Antibody Fv design against an N-acetyltransferase, mutation by mutation

The target is an N-acetyltransferase from the Bacteroidota/Chlorobiota group; the sequence may be a single domain of it.

Target, numbered sequentially, its residues written without a prefix: MADYPIRNNPEKKRFELSLDGRIAFVDYILLPTRIIYTHTDVPPALEGRGVGSALARHVLDFAREQGLSVQPLCPFIASYMRRHREEYEDLLAPGFRI

Starting design, with heavy chain H: and light chain L: each numbered sequentially as shown: VH: QVQLVQSGAEVKKPGESVKVSCKASGYTFTKFLMHWVRQAPGQGLEWMGWIYAGSGKTQYNEKFKGRVTITADKSTSTAYMELSSLRSEDTAVYYCARPLLGLAYWGQGTTVTVSS VL: DIQMTQSPSSLSASVGDRVTITCKASQNINNNLAWYQQKPGKAPKLLISSASTLFSGVPSRFSGSGSGTDFTLTISSLQPEDFATYFCQQHYKTPYTFGQGTKVEIK

Structure prediction before any mutation:
Amino acid sequence: MADYPIRNNPEKKRFELSLDGRIAFVDYILLPTRIIYTHTDVPPALEGRGVGSALARHVLDFAREQGLSVQPLCPFIASYMRRHREEYEDLLAPGFRI
Amino acid sequence: QVQLVQSGAEVKKPGESVKVSCKASGYTFTKFLMHWVRQAPGQGLEWMGWIYAGSGKTQYNEKFKGRVTITADKSTSTAYMELSSLRSEDTAVYYCARPLLGLAYWGQGTTVTVSS
Amino acid sequence: DIQMTQSPSSLSASVGDRVTITCKASQNINNNLAWYQQKPGKAPKLLISSASTLFSGVPSRFSGSGSGTDFTLTISSLQPEDFATYFCQQHYKTPYTFGQGTKVEIK
């Protein structure tokens, strides 16, 4: 798995991966007991390099480490969770399905 | 409502092992990490590691790797921390804690005294 | 490892005073900083997470600010029950680390 540096930008409320002068990101809304992942953008120039998967793992691992449940409004994050149910399905906020 | 209840105080000799328990209630035990943190007398807090009860996955502070083992029993909602090859400098209060952004919920602490 | 350095190590203040405690991280931790209060013989109590978010049930006289490497805990009007030791802690990356503590004594 590619080990890209990912930072949380709390001012823009998103996780960012900077590579080759471009930024891939996952937007979020942080609530007291859950985090909502609302939008994922991977620039076309970064596709096929594992960037999207690295972002998805990072934001889901962040939620687990912080004790937050996840509301995956973003289809990319929802799909990633679905493909890795055994690892991440338990993070789902009450009432959500993938 | 979240409650973490730890086992009682222990007195040990150097070279022995200690196993501290932390019984969780008021939440789904398998959905959250459980951290272990210790505090030597008159000193600050030192993170030892965590377990994810859902999978058994652990991460340890390298300072303790080789001597610390963290486990969980899903059927009793209980986490355990075992520290082997005890030394006098392992005398401390040992805490379990569950995160919610920071370490939001703490056990009452277990005093472990290591004396010759 | 990320070193957390608190300042001051102790202070004395009167009831009603504004108290400020600082915490410096050895590298950028964004806003991944928590503050704890600990009274003798008790477990730490979470006050603030994510640098500035007040934990449920914590009095509004407590506030946190900062991002990056420099963080501040402020008690706007010190009360007798605020006699305690305060710790900062980074939750950015493992091993998670704590500041050495600041003891607040009430005159």

Structures and outcomes here are both computed: each verdict condenses how a structure prediction model sees the interface, and nothing was measured in a lab.

1. This design carried two mutations, H:L33→I in the first heavy-chain loop (CDR-H1) and L:N32→V in the first light-chain loop (CDR-L1). Together they were predicted to leave binding about where it was, so the starting design stayed the current lead. H:L33 had rested against R64 and E65 on a target helix, and H:I33 kept both contacts. L:N32 had only grazed target F62, and L:V32 had no lasting contact at all. Leucine and isoleucine are similar in size and greasiness, which may be why the swap at H:33 cost nothing visible.

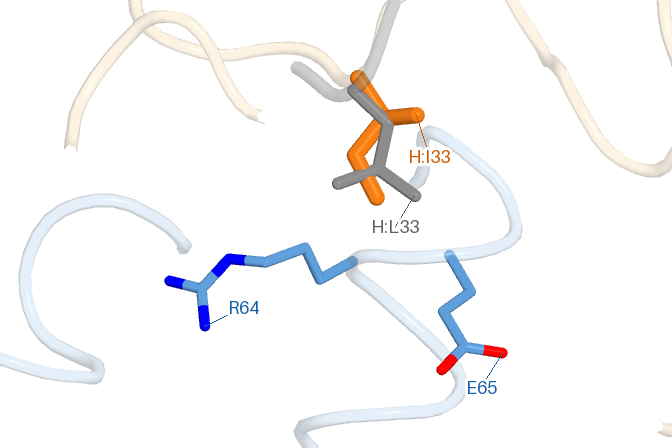
Close-up of H:L33→I, with the old side chain in gray, the new one in orange and target residues R64 and E65 in blue. Dashes in these pictures mark polar contacts in a single prediction; the text follows the consensus of the predictions, so the two can differ.

2. Here the mutations were H:L33→P in CDR-H1 and H:L101→F in the third heavy-chain loop (CDR-H3). The modelled interface deteriorated badly, and neither change was kept. In the lead, H:L33 packed against target R64 and E65, while H:L101 paired backbone to backbone with Q66 and set its side chain against Q66 and L68. The model could not place either new residue with confidence, so there are no new contacts to compare. Proline stiffens a backbone and phenylalanine is bulkier than leucine; either could be at fault, and this design cannot separate them.

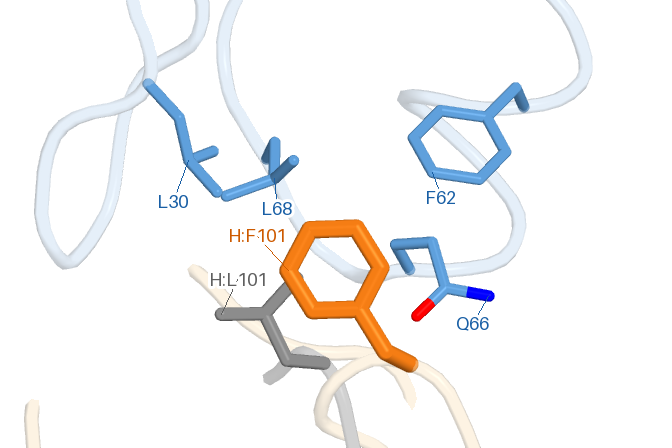
Close-up of H:L101→F beside target residues L30, F62, Q66 and L68.

3. The mutation was H:L100→N, in CDR-H3. It was expected to hurt binding severely, and the lead did not change. H:L100 had packed against T33, in a loop of the target. With asparagine there, the prediction no longer settled on a reliable arrangement. The likely reason is polarity: asparagine gives up the greasy surface that leucine offered at this spot.

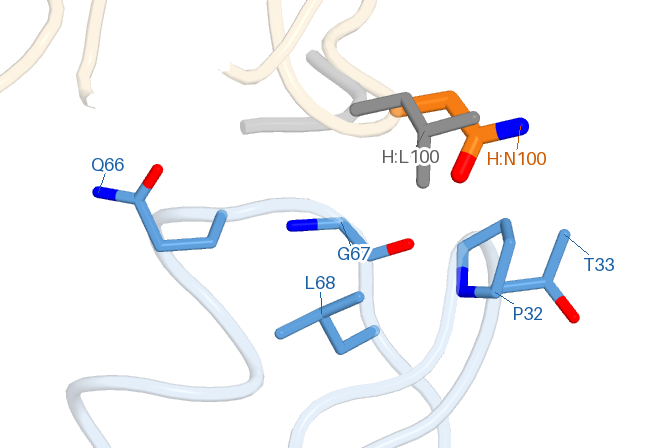
Close-up of H:L100→N, with target residues P32, T33, Q66, G67 and L68.

4. Two mutations were made together, H:Y52→S in the second heavy-chain loop (CDR-H2) and H:L101→S in CDR-H3. The pair was computed to be strongly unfavorable, and the lead was retained. H:Y52 had hydrogen-bonded to target R64 and D90 and also packed on R64; H:L101 had its backbone pairing with Q66 and its packing on Q66 and L68. Neither serine was modelled in a trustworthy position. Serine is much smaller than tyrosine or leucine, so lost packing is a reasonable guess, but how the damage divides between the two sites is unknown.

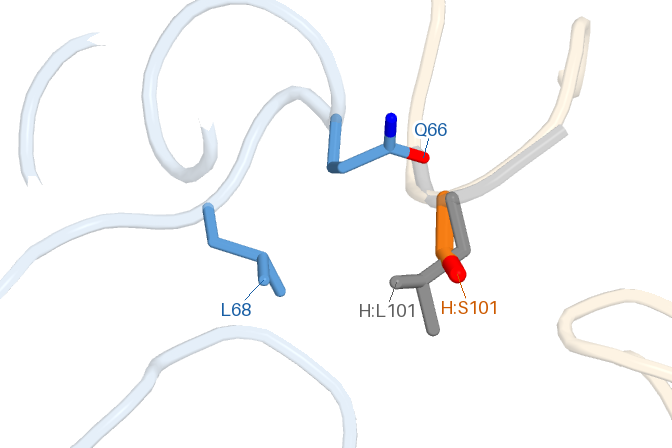
Close-up of H:L101→S, laid onto the earlier design's pose, with target residues Q66 and L68.

5. The mutation was H:Y52→F, in CDR-H2. No real change in binding was predicted, and the lead stayed as it was. Tyrosine had made hydrogen bonds to target R64 and D90 as well as packing on R64. Phenylalanine, which lacks the hydroxyl group, kept only the packing. The inference is that the aromatic ring's contact with R64 can stand in for the full set, and that the two hydrogen bonds added little in the model's view.

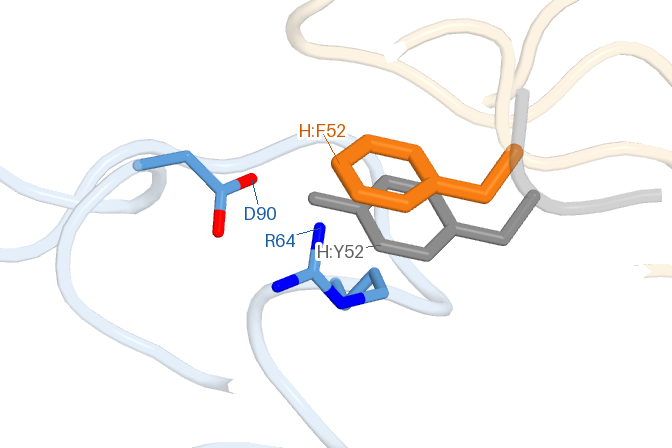
Close-up of H:Y52→F, with target residues R64 and D90.

6. The mutation was H:L100→I, in CDR-H3. This design was predicted to bind worse, so leucine remained in the lead. The residue's contact in the lead was packing on target T33, and isoleucine was not placed confidently enough to say what replaced it. The two side chains are equally greasy and contain the same atoms, differing only in where they branch. That hints that shape matters at H:100 as well as greasiness.

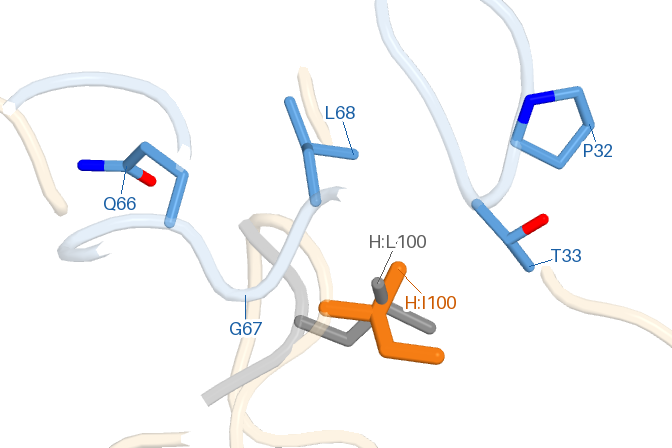
Close-up of H:L100→I, with target residues P32, T33, Q66, G67 and L68.

7. The mutation was L:N31→G, in CDR-L1. The model saw the design as equivalent to the lead, which was left unchanged. L:N31 had packed against P10, in a loop near the start of the target. Glycine has no side chain to do this, and the contact vanished. Since the outcome did not move, this edge contact seems to contribute little to predicted binding.

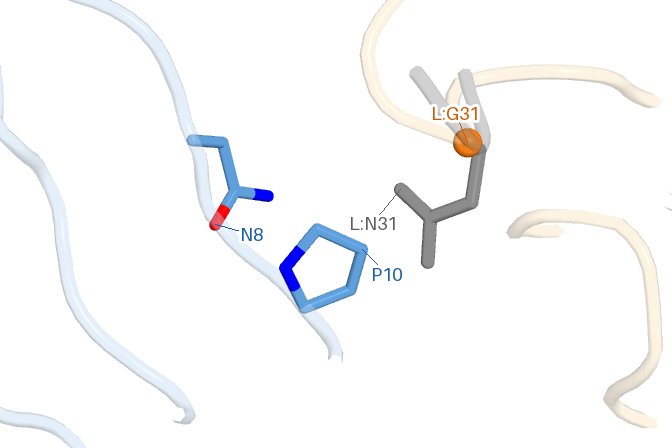
Close-up of L:N31→G, with target residues N8 and P10.

8. The mutation was H:L33→A, in CDR-H1. It was expected to hurt, and the lead kept its leucine. H:L33 had covered parts of target R64 and E65, whereas the position of H:A33 could not be modelled with confidence. Alanine is greasy too but much smaller. Isoleucine, close to leucine in size, had been tolerated here, so the loss of bulk is the probable reason.

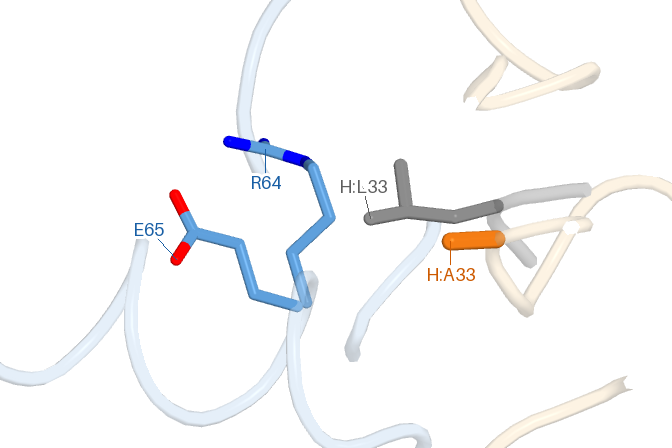
Close-up of H:L33→A, with target residues R64 and E65.

9. The mutation was H:P99→V, in CDR-H3. Predicted binding came out level with the lead, and the mutation was not carried forward. H:P99 had made only marginal contact with target E65, Q66 and G67, while H:V99 packed properly on Q66. Elsewhere, L:N30 gained packing on P10 and H:L33 lost its packing on R64. These gains and losses may simply have offset each other.

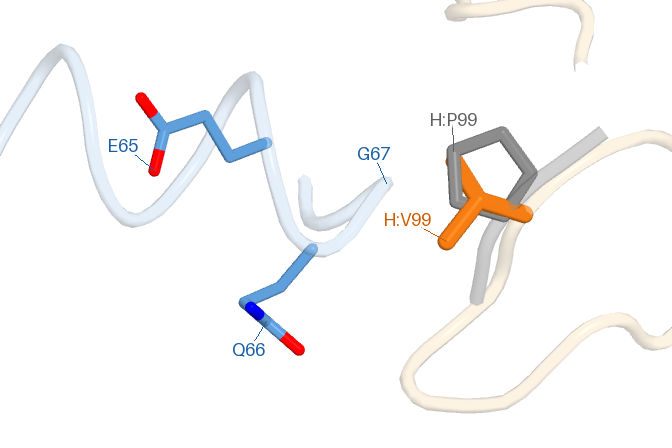
Close-up of H:P99→V, with target residues E65, Q66 and G67.

10. The mutation was H:L33→I, in CDR-H1, this time on its own. It was computed to be neither favorable nor unfavorable, and the lead stood. As before, isoleucine preserved the packing on target R64 and E65. This supports the view that a greasy side chain of about leucine's size is enough here. It also suggests that L:N32→V, the companion change in the first design, had little effect of its own.

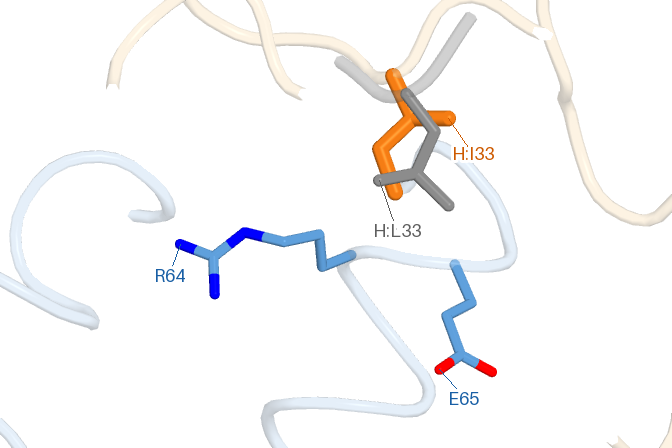
Close-up of H:L33→I as a single mutation, with target residues R64 and E65.

11. This design combined H:Y52→F in CDR-H2 with L:N30→F in CDR-L1. The modelled interface neither improved nor deteriorated to any meaningful degree, and neither mutation was adopted. H:F52 again kept its packing on target R64 without the hydrogen bonds to R64 and D90. The side chain of L:N30 had hydrogen-bonded to the backbone of N8; L:F30 lost that and packed on P10 instead. A greasy contact may have made up for a polar one, though the model could equally be insensitive to this edge of the site.

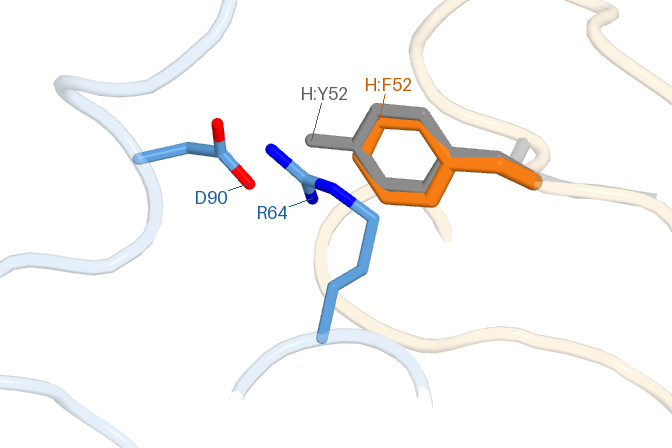
Close-up of H:Y52→F from the paired design, with target residues R64 and D90.

12. The mutation was H:P99→A, in CDR-H3. It was predicted to improve binding, and the design became the current lead. H:P99 had made only marginal contact with target E65, Q66 and G67; H:A99 packed on Q66. The larger change came from a neighboring loop, where H:K31 gained a hydrogen bond from its backbone to R64, a side-chain hydrogen bond to S69 and packing on L91. H:L101 gave up its packing on L68. Valine had also packed on Q66 without a predicted benefit, so that contact alone is a poor explanation; the new H:K31 contacts are the better candidate.

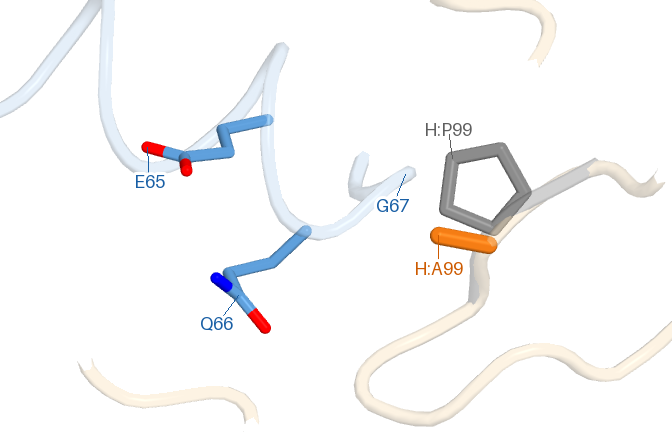
Close-up of H:P99→A, with target residues E65, Q66 and G67.

13. The mutation was H:H35→Y, at the end of CDR-H1. This design was expected to bind worse than the current lead, which kept its histidine. On paper the residue itself did better: H:H35 had only brushed target E65, while the side chain of H:Y35 hydrogen-bonded to the E65 backbone. H:L101 also gained packing on L30 and L68. Against that, H:K31 lost its hydrogen bond to S69, H:F32 its packing on L68, and H:R98 its hydrogen bond to the backbone of G67. Tyrosine is larger than histidine and may have disturbed these neighbors.

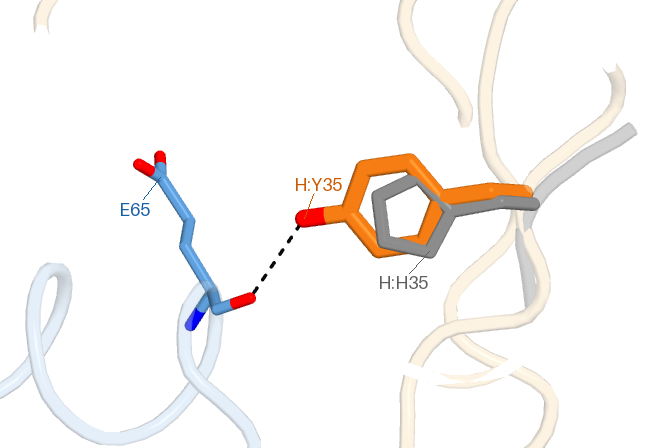
Close-up of H:H35→Y, with target residue E65.

14. The mutation was H:L101→R, in CDR-H3. It was predicted to impair binding drastically, and the lead was unchanged. H:L101 had paired backbone to backbone with target Q66 and packed on it. For the arginine, no dependable position emerged. Putting a long, positively charged side chain where a greasy one had been packed is the probable problem.

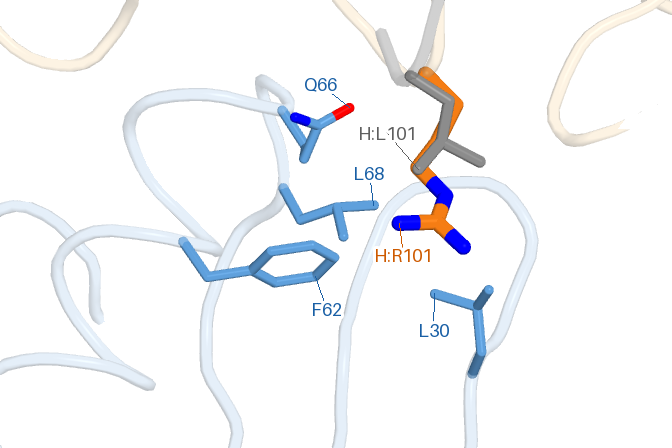
Close-up of H:L101→R, laid onto the earlier design's pose, with target residues L30, F62, Q66 and L68.

15. The mutation was L:N32→Q, in CDR-L1. It was expected to help, and this design took over as the current lead, keeping H:A99. L:N32 had no steady partner on the target, while L:Q32 came just within reach of N8, F62 and Q66. Glutamine is the longer of two otherwise similar polar side chains, which would fit the added reach. Even so, such faint contacts do not fully account for the predicted gain.

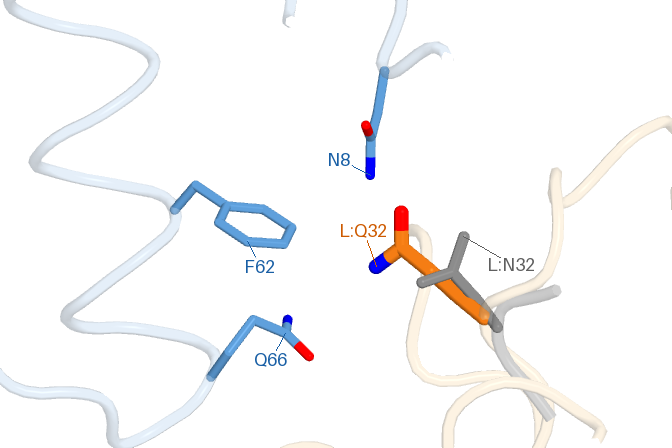
Close-up of L:N32→Q, with target residues N8, F62 and Q66.

16. Two mutations were introduced together, H:Y52→E in CDR-H2 and L:H91→D in the third light-chain loop (CDR-L3). The combination was predicted to bind better, and both were carried forward in a new current lead. H:Y52 had hydrogen-bonded to target R64 and D90 and packed on R64. H:E52 kept the packing and formed a salt bridge with R64, but no longer bonded to D90. L:H91 had hydrogen-bonded to Q66 through both backbone and side chain, while L:D91 scarcely reached it. Opposite charges meeting at R64 offer a plausible source of the gain, but the two changes were never tested apart.

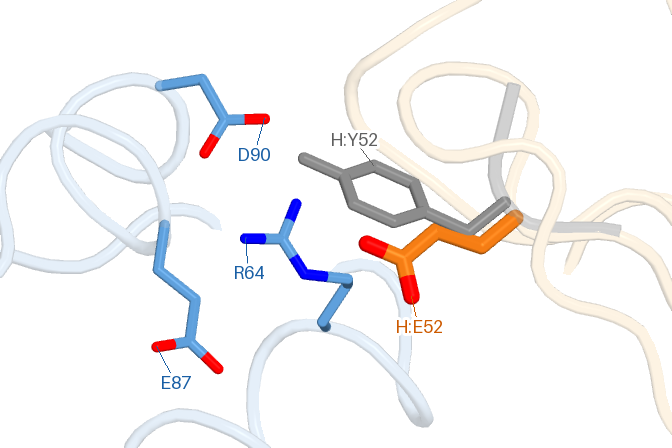
Close-up of H:Y52→E, with target residues R64, E87 and D90.

17. The mutation was H:A99→I, in CDR-H3. The modelled interface deteriorated sharply, and alanine stayed in the lead. H:A99 had only light contact with target E65, Q66 and G67, and H:I99 packed more firmly on Q66. Around it, however, H:K31 lost its packing on S69, H:F32 its packing on L68, and H:R98 its hydrogen bond to the G67 backbone. The extra bulk at H:99 may have come at the neighbors' expense.

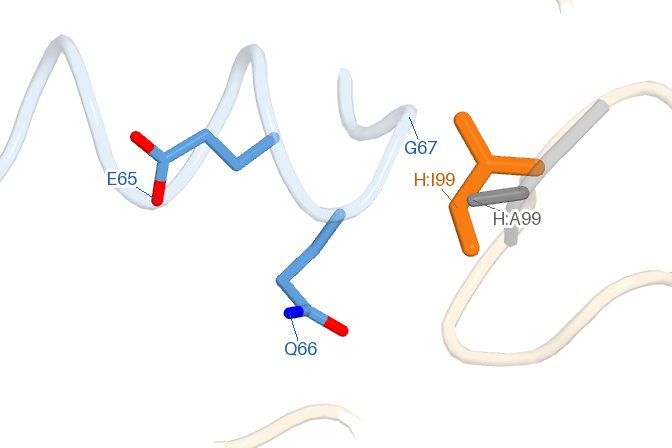
Close-up of H:A99→I, with target residues E65, Q66 and G67.

18. The mutation was H:L101→G, in CDR-H3. It was computed to be unfavorable, and leucine was retained. The backbone pairing with target Q66 survived intact, but the packing on Q66 and L68 disappeared along with the side chain. This is the cleanest view of the position: the backbone link alone appears not to be enough, and leucine's greasy bulk seems to matter in its own right.

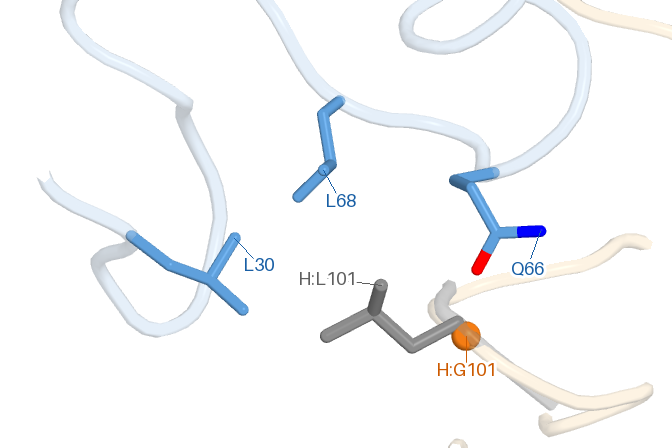
Close-up of H:L101→G, with target residues L30, Q66 and L68.

The best design overall was the sixteenth, which carries H:P99→A, L:N32→Q, H:Y52→E and L:H91→D. It was predicted to bind far better than the starting design, with a confidently modelled interface.

Final design, heavy chain then light chain: VH: QVQLVQSGAEVKKPGESVKVSCKASGYTFTKFLMHWVRQAPGQGLEWMGWIEAGSGKTQYNEKFKGRVTITADKSTSTAYMELSSLRSEDTAVYYCARALLGLAYWGQGTTVTVSS VL: DIQMTQSPSSLSASVGDRVTITCKASQNINNQLAWYQQKPGKAPKLLISSASTLFSGVPSRFSGSGSGTDFTLTISSLQPEDFATYFCQQDYKTPYTFGQGTKVEIK

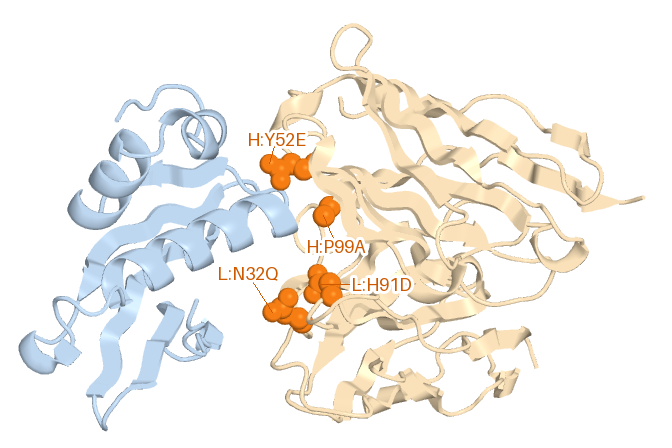
The whole final complex, with the target in pale blue, the binder in pale orange and the side chains that differ from the start as orange spheres.

What this target wants from a binder

The predictions favor a heavy chain that does most of the work, centered on the target stretch from R64 to S69. At H:101 they favor leucine, whose backbone pairs with Q66 while its side chain covers Q66 and L68. Glycine and arginine were each predicted to be worse there, and phenylalanine and serine appeared only in poor paired designs. At H:100, against T33, leucine was favored over both polar asparagine and its close relative isoleucine.

At H:33, the predictions favor a greasy side chain of leucine's size against the helix at R64 and E65. Isoleucine was an even trade, alanine was too small, and proline was seen only in a failing pair. At H:99, small is best: alanine was predicted to help, valine merely matched proline, and isoleucine was strongly unfavorable in place of alanine. H:35 is better left as histidine than enlarged to tyrosine.

H:52 faces the positively charged R64. An aromatic ring served there, and glutamate, with its opposite charge, is part of the best design, though its share of the credit is uncertain because L:H91→D came with it. H:K31 was never varied, but in the final model it reaches R64, S69, D90, L91 and L92, and several poorer designs had lost some of its contacts.

The light chain looks more forgiving. Changes at L:30 and L:31 near N8 and P10 made little predicted difference, while glutamine at L:32 was favored for reasons the contacts only partly show.

The main things to avoid are polar or charged side chains in place of the CDR-H3 leucines, and added bulk at H:99 or H:35. In both of those bulky designs the mutated residue gained a contact of its own while its neighbors lost theirs, so a new contact should be weighed against what it displaces.